Biochemist: The target is a PAS domain-containing protein from Micromonosporaceae: MTHIELSLSPLEPIAVDPLHSWSVPVSSAEESCLVIDASGVIVAASTAWIRLLSVERPSELAGHHVRDVLCLIDFTAAGNELGEAEREQIPPLLALTSKRPARGLLRVRGAQGAPSRTLDAVSTPLWQSGQVVGSLSFFAAV

The starting design is a 66-residue minibinder: RYYALEIKISVDASDSSDSLLRAFDFVLDIIDFISESASEVSILELKKVKKGGKIYYFFLIIFKKN

Predicted starting complex, target first:
């Protein structure tokens, strides 16, 4: 059974960069999570995300667009690569364009010899000064 | 004015990955809700602890309310 507790406290003012302050906790998290900026460029990804998505070049993630790192395929037996419009509907990117939390399934072609994977993702936009500056996502194998 | 929000989630270690993702979805909904009235929202910590057949997650979120 899931239990959730909240505790709210006032703080002295501190200077933070909302988008990049997520980089440390996301990079060190044990769960599969990802932060991208408003352009869809990867800011931070956990090691678990890298393993789950079978990323071939993990040292080259930051600065690359999430759609270029993933080999996104449809749910047919042939596993055809998604078209450009369909790629924009994956939850991390959908959260950017919809400006709302998004959840959905995606399928990625596995690296050499590995099976394709179906993933469930939940994503939310990240805001700064009334603008969406990125999204935060969590992933799980289905 | 700045606030710290601590969110603690406990799930059974035997629960499916779907249960965990739903708990994270709830945290993301809280962040979205805060973002409607805040000019800055950041995370300082995401911590995981396993104890007694349960998994605990701690989120420390900082936000500036307008």
């Amino acid at each position: 059974m899931t239990h959730i507790e909240l505790s709210l406290s006032p703080l002295e003012p501190i200077a933070v960069d909302p988008l990049h302050s997520w980089s440390v906790p996301v990079s060190s998290a044990e769960e599969s999570c990802l932060v991208i900026d408003a352009s869809g460029v990867i800011v931070a990804a956990s090691t678990a995300w890298i393993r789950l998505l079978s990323v071939e070049r993990p040292s080259e993630l930051a600065g690359h667009h999430v759609r270029d790192v993933l080999c996104l395929i449809d749910f047919t037996a042939a596993g055809n690569e998604l078209g450009e419009a369909e790629r924009e509907q994956i939850p991390p990117l959908l959260a950017l364009t919809s400006k709302r939390p998004a959840r959905g399934l995606l399928r990625v072609r596995g690296a050499q010899g590995a099976p394709s994977r179906t993933l469930d993702a939940v994503s939310t936009p990240l805001w700064q000064s009334g603008q969406v500056v990125g999204s935060l996502s969590f992933f799980a194998a289905v | 004015r700045y606030y710290a929000l601590e969110i603690k989630i406990s799930v059974d270690a035997s629960d499916s990955s779907d249960s965990l993702l739903r708990a994270f979805d709830f945290v993301l909904d809280i962040i979205d809700f805060i973002s409607e009235s805040a000019s800055e929202v950041s995370i300082l910590e995401l911590k995981k602890v396993k104890k007694g057949g349960k998994i605990y997650y701690f989120f420390l979120i900082i936000f500036k309310k307008n």

Where do they meet?

Structural biologist: The binder's first strand pairs with the target's N-terminal strand. Its helix lies across the target's sheet at V122 and F138, near R100 and R103, and its second strand reaches target W22 and E31. All structures and binding effects here are computed, not measured, and may be mistaken.

Biochemist: Do A to V at position 4, A to T at 23, E to R at 40 and F to Y at 59 weaken or strengthen the grip?

Structural biologist: They weaken it greatly, the prediction says. Binder A4, E40 and F59 originally touch target L11, P18 and F138 respectively. The variant has no reliable placement, so contacts cannot identify the cause.

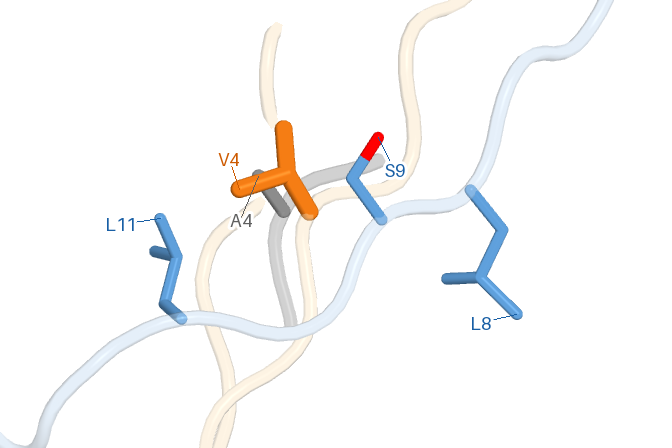
A to V at position 4, overlaid on the earlier pose near target S9 and L11, with the old side chain gray, the new orange and target residues blue. Dashes in these pictures mark polar contacts in a single prediction; a bond that most other predictions lack is treated as absent in the text.

Biochemist: Rank E to F at position 6, L to S at 28, S to A at 39 and E to I at 40 against the running best.

Structural biologist: The running best, still the starting design, is predicted to bind far more strongly. The variant's placement is uncertain. Serine may be too small and polar to replace binder L28 against target V122, L136 and F138, but that mutation isn't isolated.

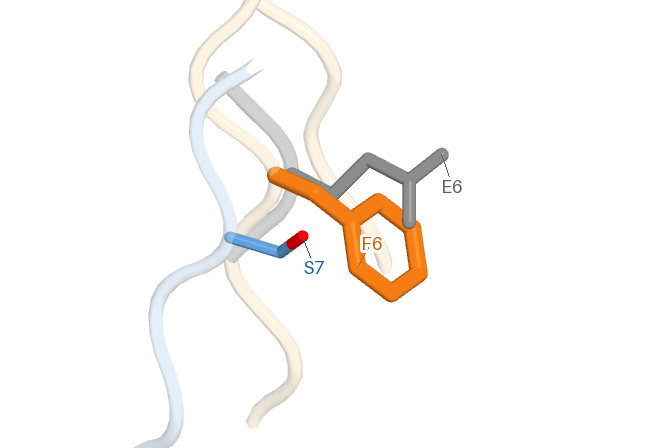
E to F at position 6, overlaid on the earlier pose beside target S7.

Biochemist: Should I prioritize Y to Q at position 3, I to R at 7, S to N at 39 and K to H at 48?

Structural biologist: No, predicted binding falls sharply, and no dependable complex emerges. Possible costs include binder Y3 and I7 packing along the target strand, and binder K48's salt bridges to target E30 and E31.

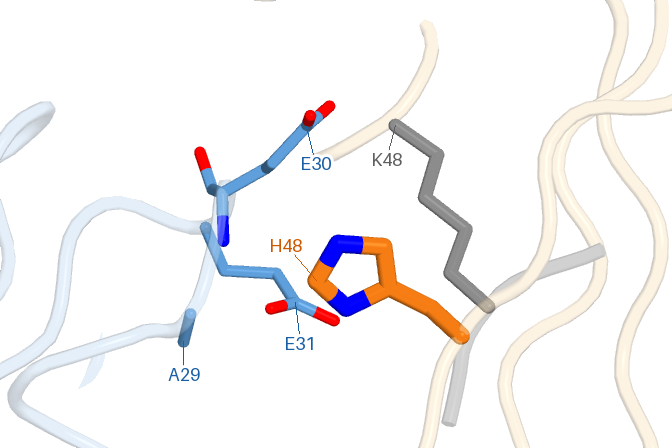
K to H at position 48, near target E30 and E31.

Biochemist: With D to N at position 18, L to E at 20, L to F at 21 and L to Y at 46, is the complex more or less stable?

Structural biologist: More stable, as modelled, making this the running best. Binder F21 keeps leucine's sheet contacts and adds target A121. Binder Y46 retains target F138, reaches W22 and hydrogen-bonds to E31, which binder E20 also touches. Binder N18 gives up a salt bridge to target R103 but removes a negative charge near target D120. The rings plausibly fill the interface better, though no mutation earns individual credit.

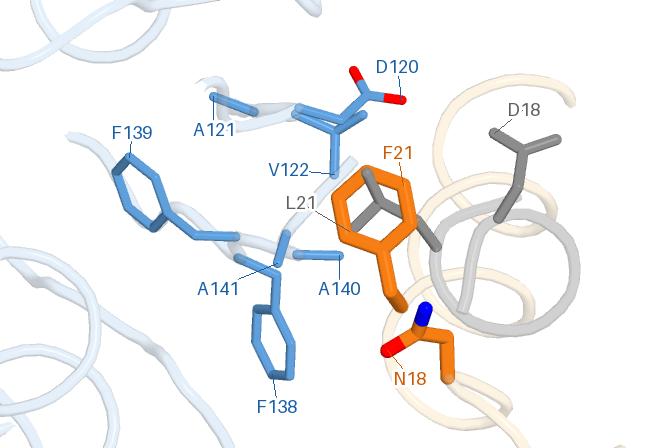
L to F at position 21 and D to N at 18, near target D120, V122, F138 and A140.

Biochemist: Suppose the next step brings Y to T at position 2, K to Y at 8, E to N at 20 and Y to E at 46. What happens?

Structural biologist: Binding is expected to weaken. Binder E46 loses tyrosine's contact with target F138 and replaces the hydrogen bond to target E31 with likely repulsion. Binder positions 8 and 20 also lose packing, although the strands stay paired.

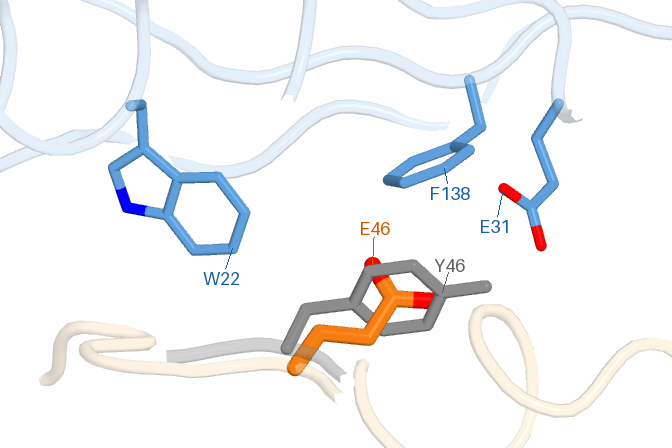
Y to E at position 46, near target W22, E31 and F138.

Biochemist: Do L to R at position 5, E to A at 20, L to Q at 28 and S to E at 42 improve recognition?

Structural biologist: No, predicted recognition is much worse. Binder R5 only grazes target L8, where leucine packs. Binder Q28 hydrogen-bonds to the backbone of target S123 but loses packing from V122 through T124. Either loss of nonpolar contact could matter.

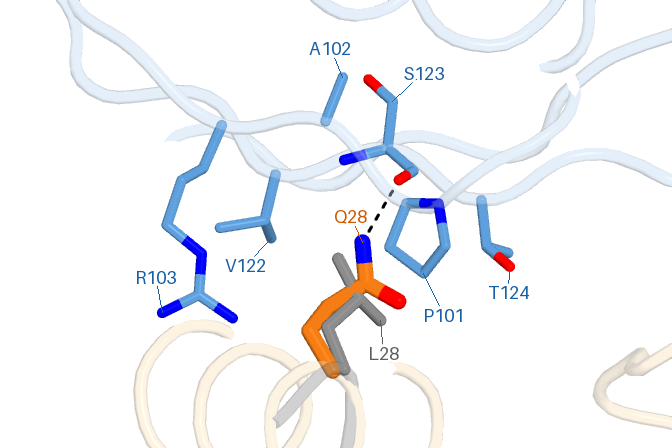
L to Q at position 28, near target P101, V122 and S123.

Biochemist: How do Y to E at position 3, F to D at 24, D to Q at 32 and Y to E at 46 affect the grip?

Structural biologist: The computed grip is far weaker, with no trustworthy arrangement. Three aromatics become acids, including binder F24, which covers target V122, L136 and F138, probably a poor home for charge. Glutamine also cannot reproduce binder D32's salt bridges to target R100 and R103.

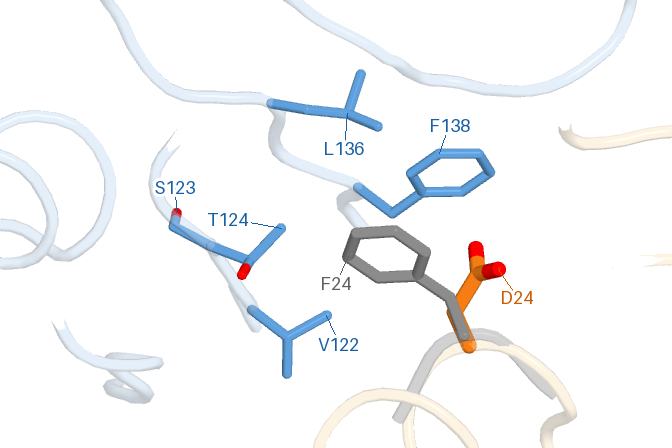
F to D at position 24, overlaid on the earlier pose near target V122, L136 and F138.

Biochemist: Which binds more strongly, the running best or E to Y at position 6, S to L at 10, F to E at 24 and L to Y at 28?

Structural biologist: The running best, by a wide predicted margin. Binder E24 abandons the hydrophobic patch and sits near the like-charged target E31. Of leucine's partners, binder Y28 retains only target V122, perhaps because the ring fits poorly.

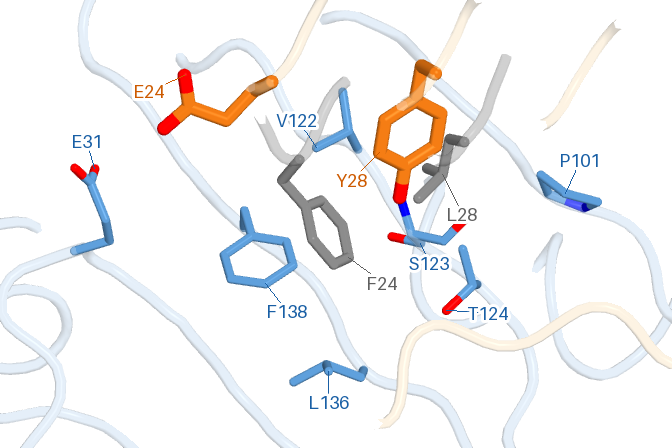
L to Y at position 28 and F to E at 24, near target E31, V122 and F138.

Biochemist: Is V to Q at position 11, with D to I at 12, E to L at 40 and Y to N at 46, worth prioritizing?

Structural biologist: No, expected binding drops steeply. Asparagine probably cannot span target W22, E31 and F138 as binder Y46 does, but without a credible pose the cause stays open.

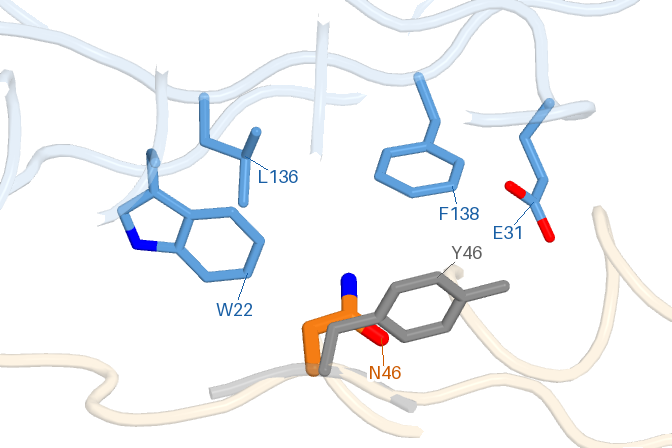
Y to N at position 46, overlaid on the earlier pose near target W22, E31 and F138.

Biochemist: Would K to V at position 8, I to S at 9, E to S at 20 and I to T at 43 make the complex more or less stable?

Structural biologist: Less stable, by prediction. Binder V8 loses packing against target E5, and binder S9 merely brushes target I4. Binder T43 keeps target W22 while exchanging T124 for L136. Thinner packing along the paired strands may contribute.

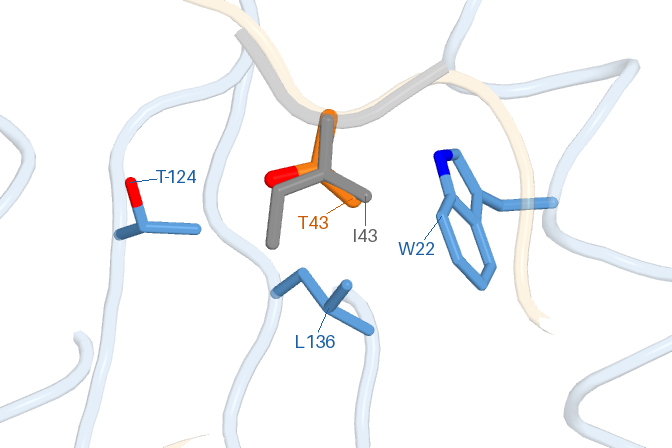
I to T at position 43, near target W22, T124 and L136.

Biochemist: What happens with Y to F at position 3, I to M at 9, S to E at 10 and F to Y at 24?

Structural biologist: Modelled binding weakens. The first three keep their contacts, while binder Y24 loses target L136. Its hydroxyl may suit that nonpolar patch poorly, though contacts also slip elsewhere.

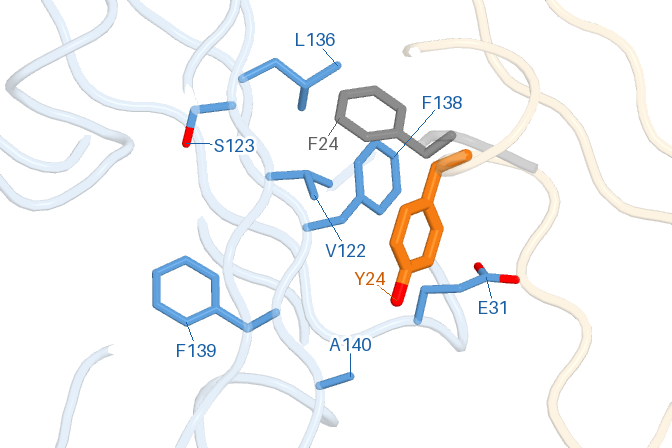
F to Y at position 24, near target V122, L136 and F138.

Biochemist: Does recognition improve with I to M at position 9, F to L at 21, V to Y at 41 and L to V at 44?

Structural biologist: No, it is predicted to worsen greatly. Binder L21 loses target A121 and F139, and the shorter binder V44 scarcely reaches target V16. A new hydrogen bond from binder Y41 to the backbone of target K99 apparently cannot compensate.

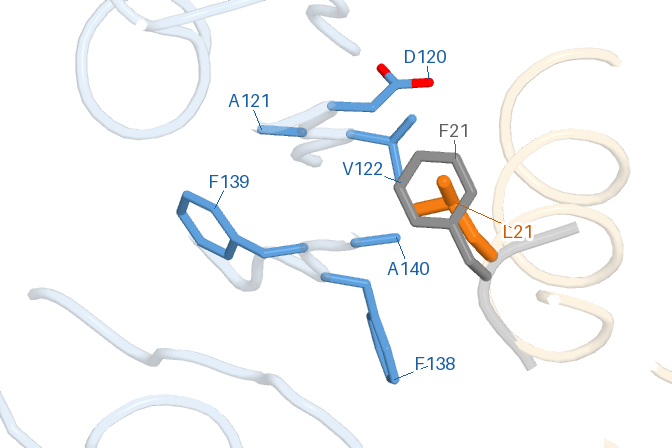
F to L at position 21, near target A121, V122, F138 and F139.

Biochemist: Does L to Q at position 28 alone loosen or tighten the grip?

Structural biologist: It greatly loosens the predicted grip. Binder Q28 still touches target P101 and V122 and hydrogen-bonds to the S123 backbone, but loses packing against S123 and T124. Binder D32 and S35 lose packing too. This spot seems to need leucine's nonpolar shape, consistent with the steps carrying serine or tyrosine here.

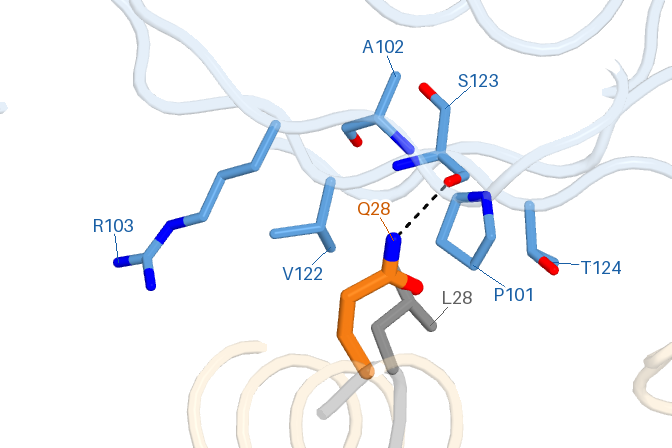
L to Q at position 28, near target P101, V122, S123 and T124.

Biochemist: How does I to M at position 7 rank against the running best?

Structural biologist: The running best is computed to be stronger. Both side chains rest against target L6, so the contacts don't explain the difference.

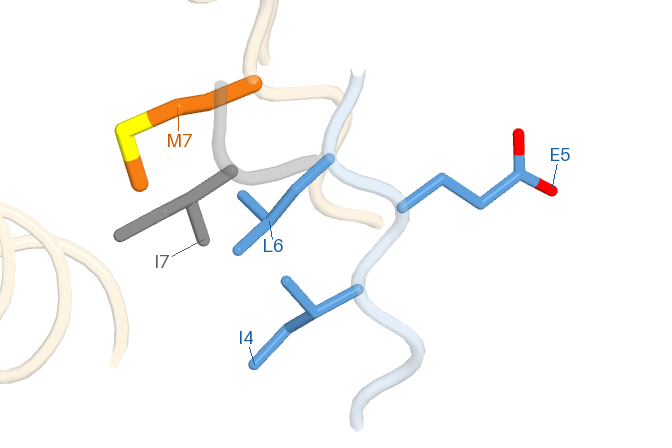
I to M at position 7, near target I4 and L6.

Biochemist: Should I prioritize Y to W at position 2?

Structural biologist: Yes, predicted binding rises, and this becomes the running best. Binder W2 keeps the backbone hydrogen bond and packing with target L11 and adds P13. The larger ring may cover that loop better, although some contacts elsewhere disappear.

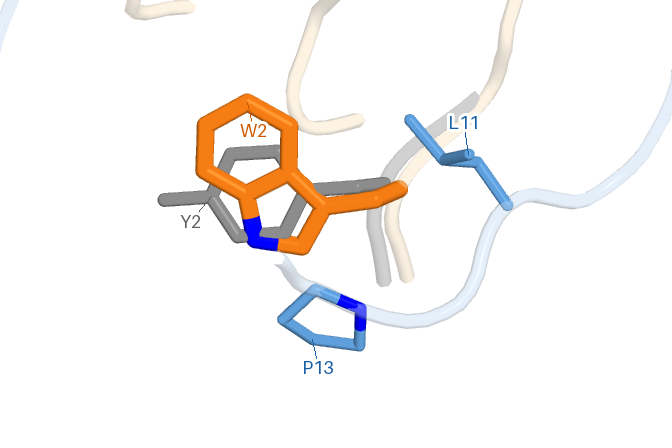
Y to W at position 2, near target L11 and P13.

Biochemist: With S to E at position 35, is the complex more or less stable?

Structural biologist: Less stable, as modelled. Binder E35 adds a salt bridge to target R100, which serine only touches, but binder D32 loses its backbone hydrogen bond with that arginine, and binder W2 and I9 lose packing. Those losses may outweigh the new charge pair.

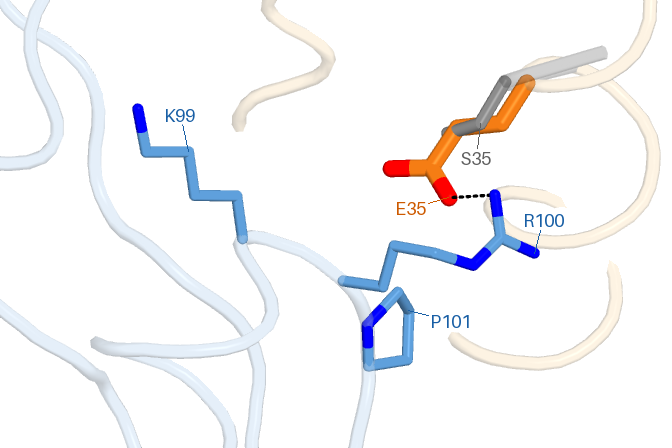
S to E at position 35, beside target R100.

Biochemist: Suppose E to D at position 6, I to V at 7, S to T at 10 and S to T at 42 go in. What happens?

Structural biologist: Binding is expected to improve, giving a new running best. The first three preserve their strand contacts. Binder T42 keeps the hydrogen bond to the backbone of target W127 and adds packing against target P18 and L126. Elsewhere, binder K8 gains a salt bridge to target E5, and binder I62 reaches target V16.

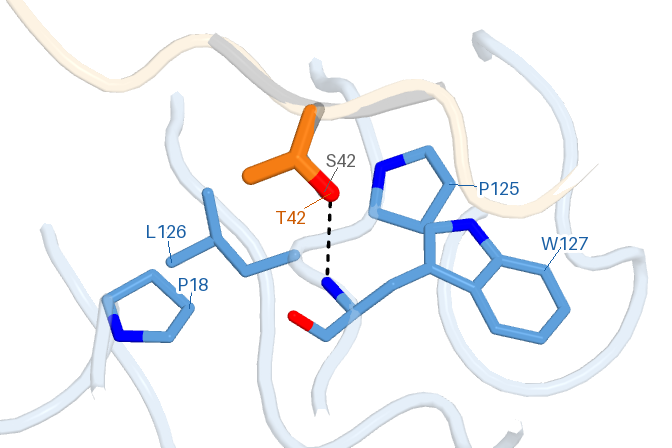
S to T at position 42, near target P18, L126 and W127.

Biochemist: Does T to S at position 42 improve recognition?

Structural biologist: No, predicted recognition worsens, so threonine stays. Binder S42 loses target P18 and L126 and only skims W127, while binder I62 loses target V16. This lone reversal suggests that threonine's methyl group contributes to the previous step's gain.

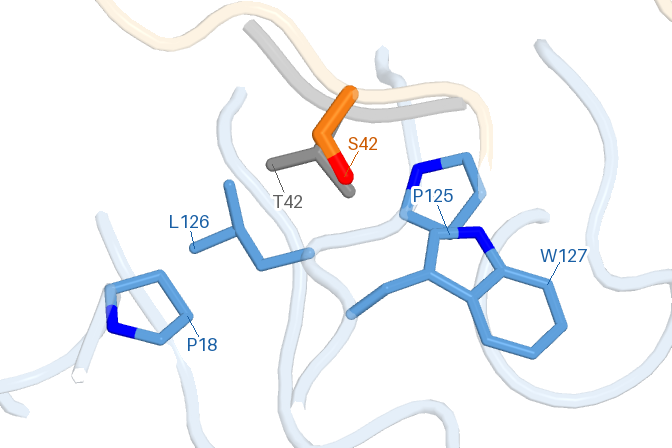
T to S at position 42, near target P18, L126 and W127.

Biochemist: Which design comes out best overall?

Structural biologist: The one carrying W2, D6, V7, T10, N18, E20, F21, T42 and Y46, predicted to bind far better than the start: RWYALDVKITVDASDSSNSEFRAFDFVLDIIDFISESASEVTILEYKKVKKGGKIYYFFLIIFKKN

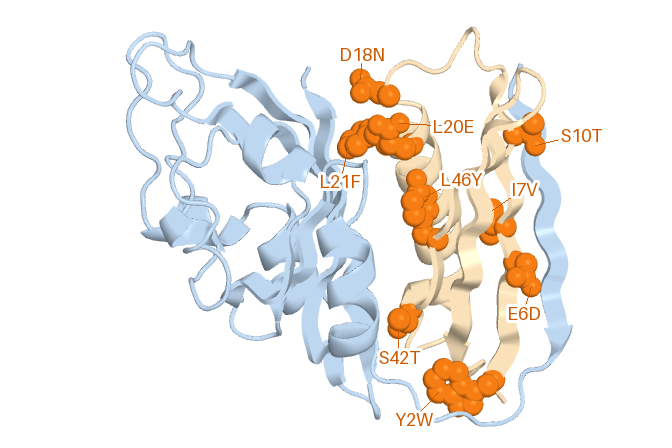
The whole final complex, with the target pale blue, the binder pale orange and side chains that differ from the start as orange spheres.

Biochemist: What does this target want from a binder?

Structural biologist: The predictions favor a first strand paired with the target's N-terminal strand, with tryptophan at binder position 2 and isoleucine or valine at 7. On the helix, they favor nonpolar F21, F24 and L28 covering the target's sheet, with acidic D25, D29 and D32 facing its arginines. On the second strand, they favor T42 and Y46, which each combine packing with a hydrogen bond. Single mutations test positions 2, 7, 28 and 42 directly, whereas the evidence for 21, 24 and 46 comes from combined changes.

They disfavor polar replacements at binder positions 24 and 28, acids at 24 or 46 near target E31, and methionine at 7. An added hydrogen bond or salt bridge, as with binder Q28 or E35, is no predicted advantage when existing contacts are lost along the way.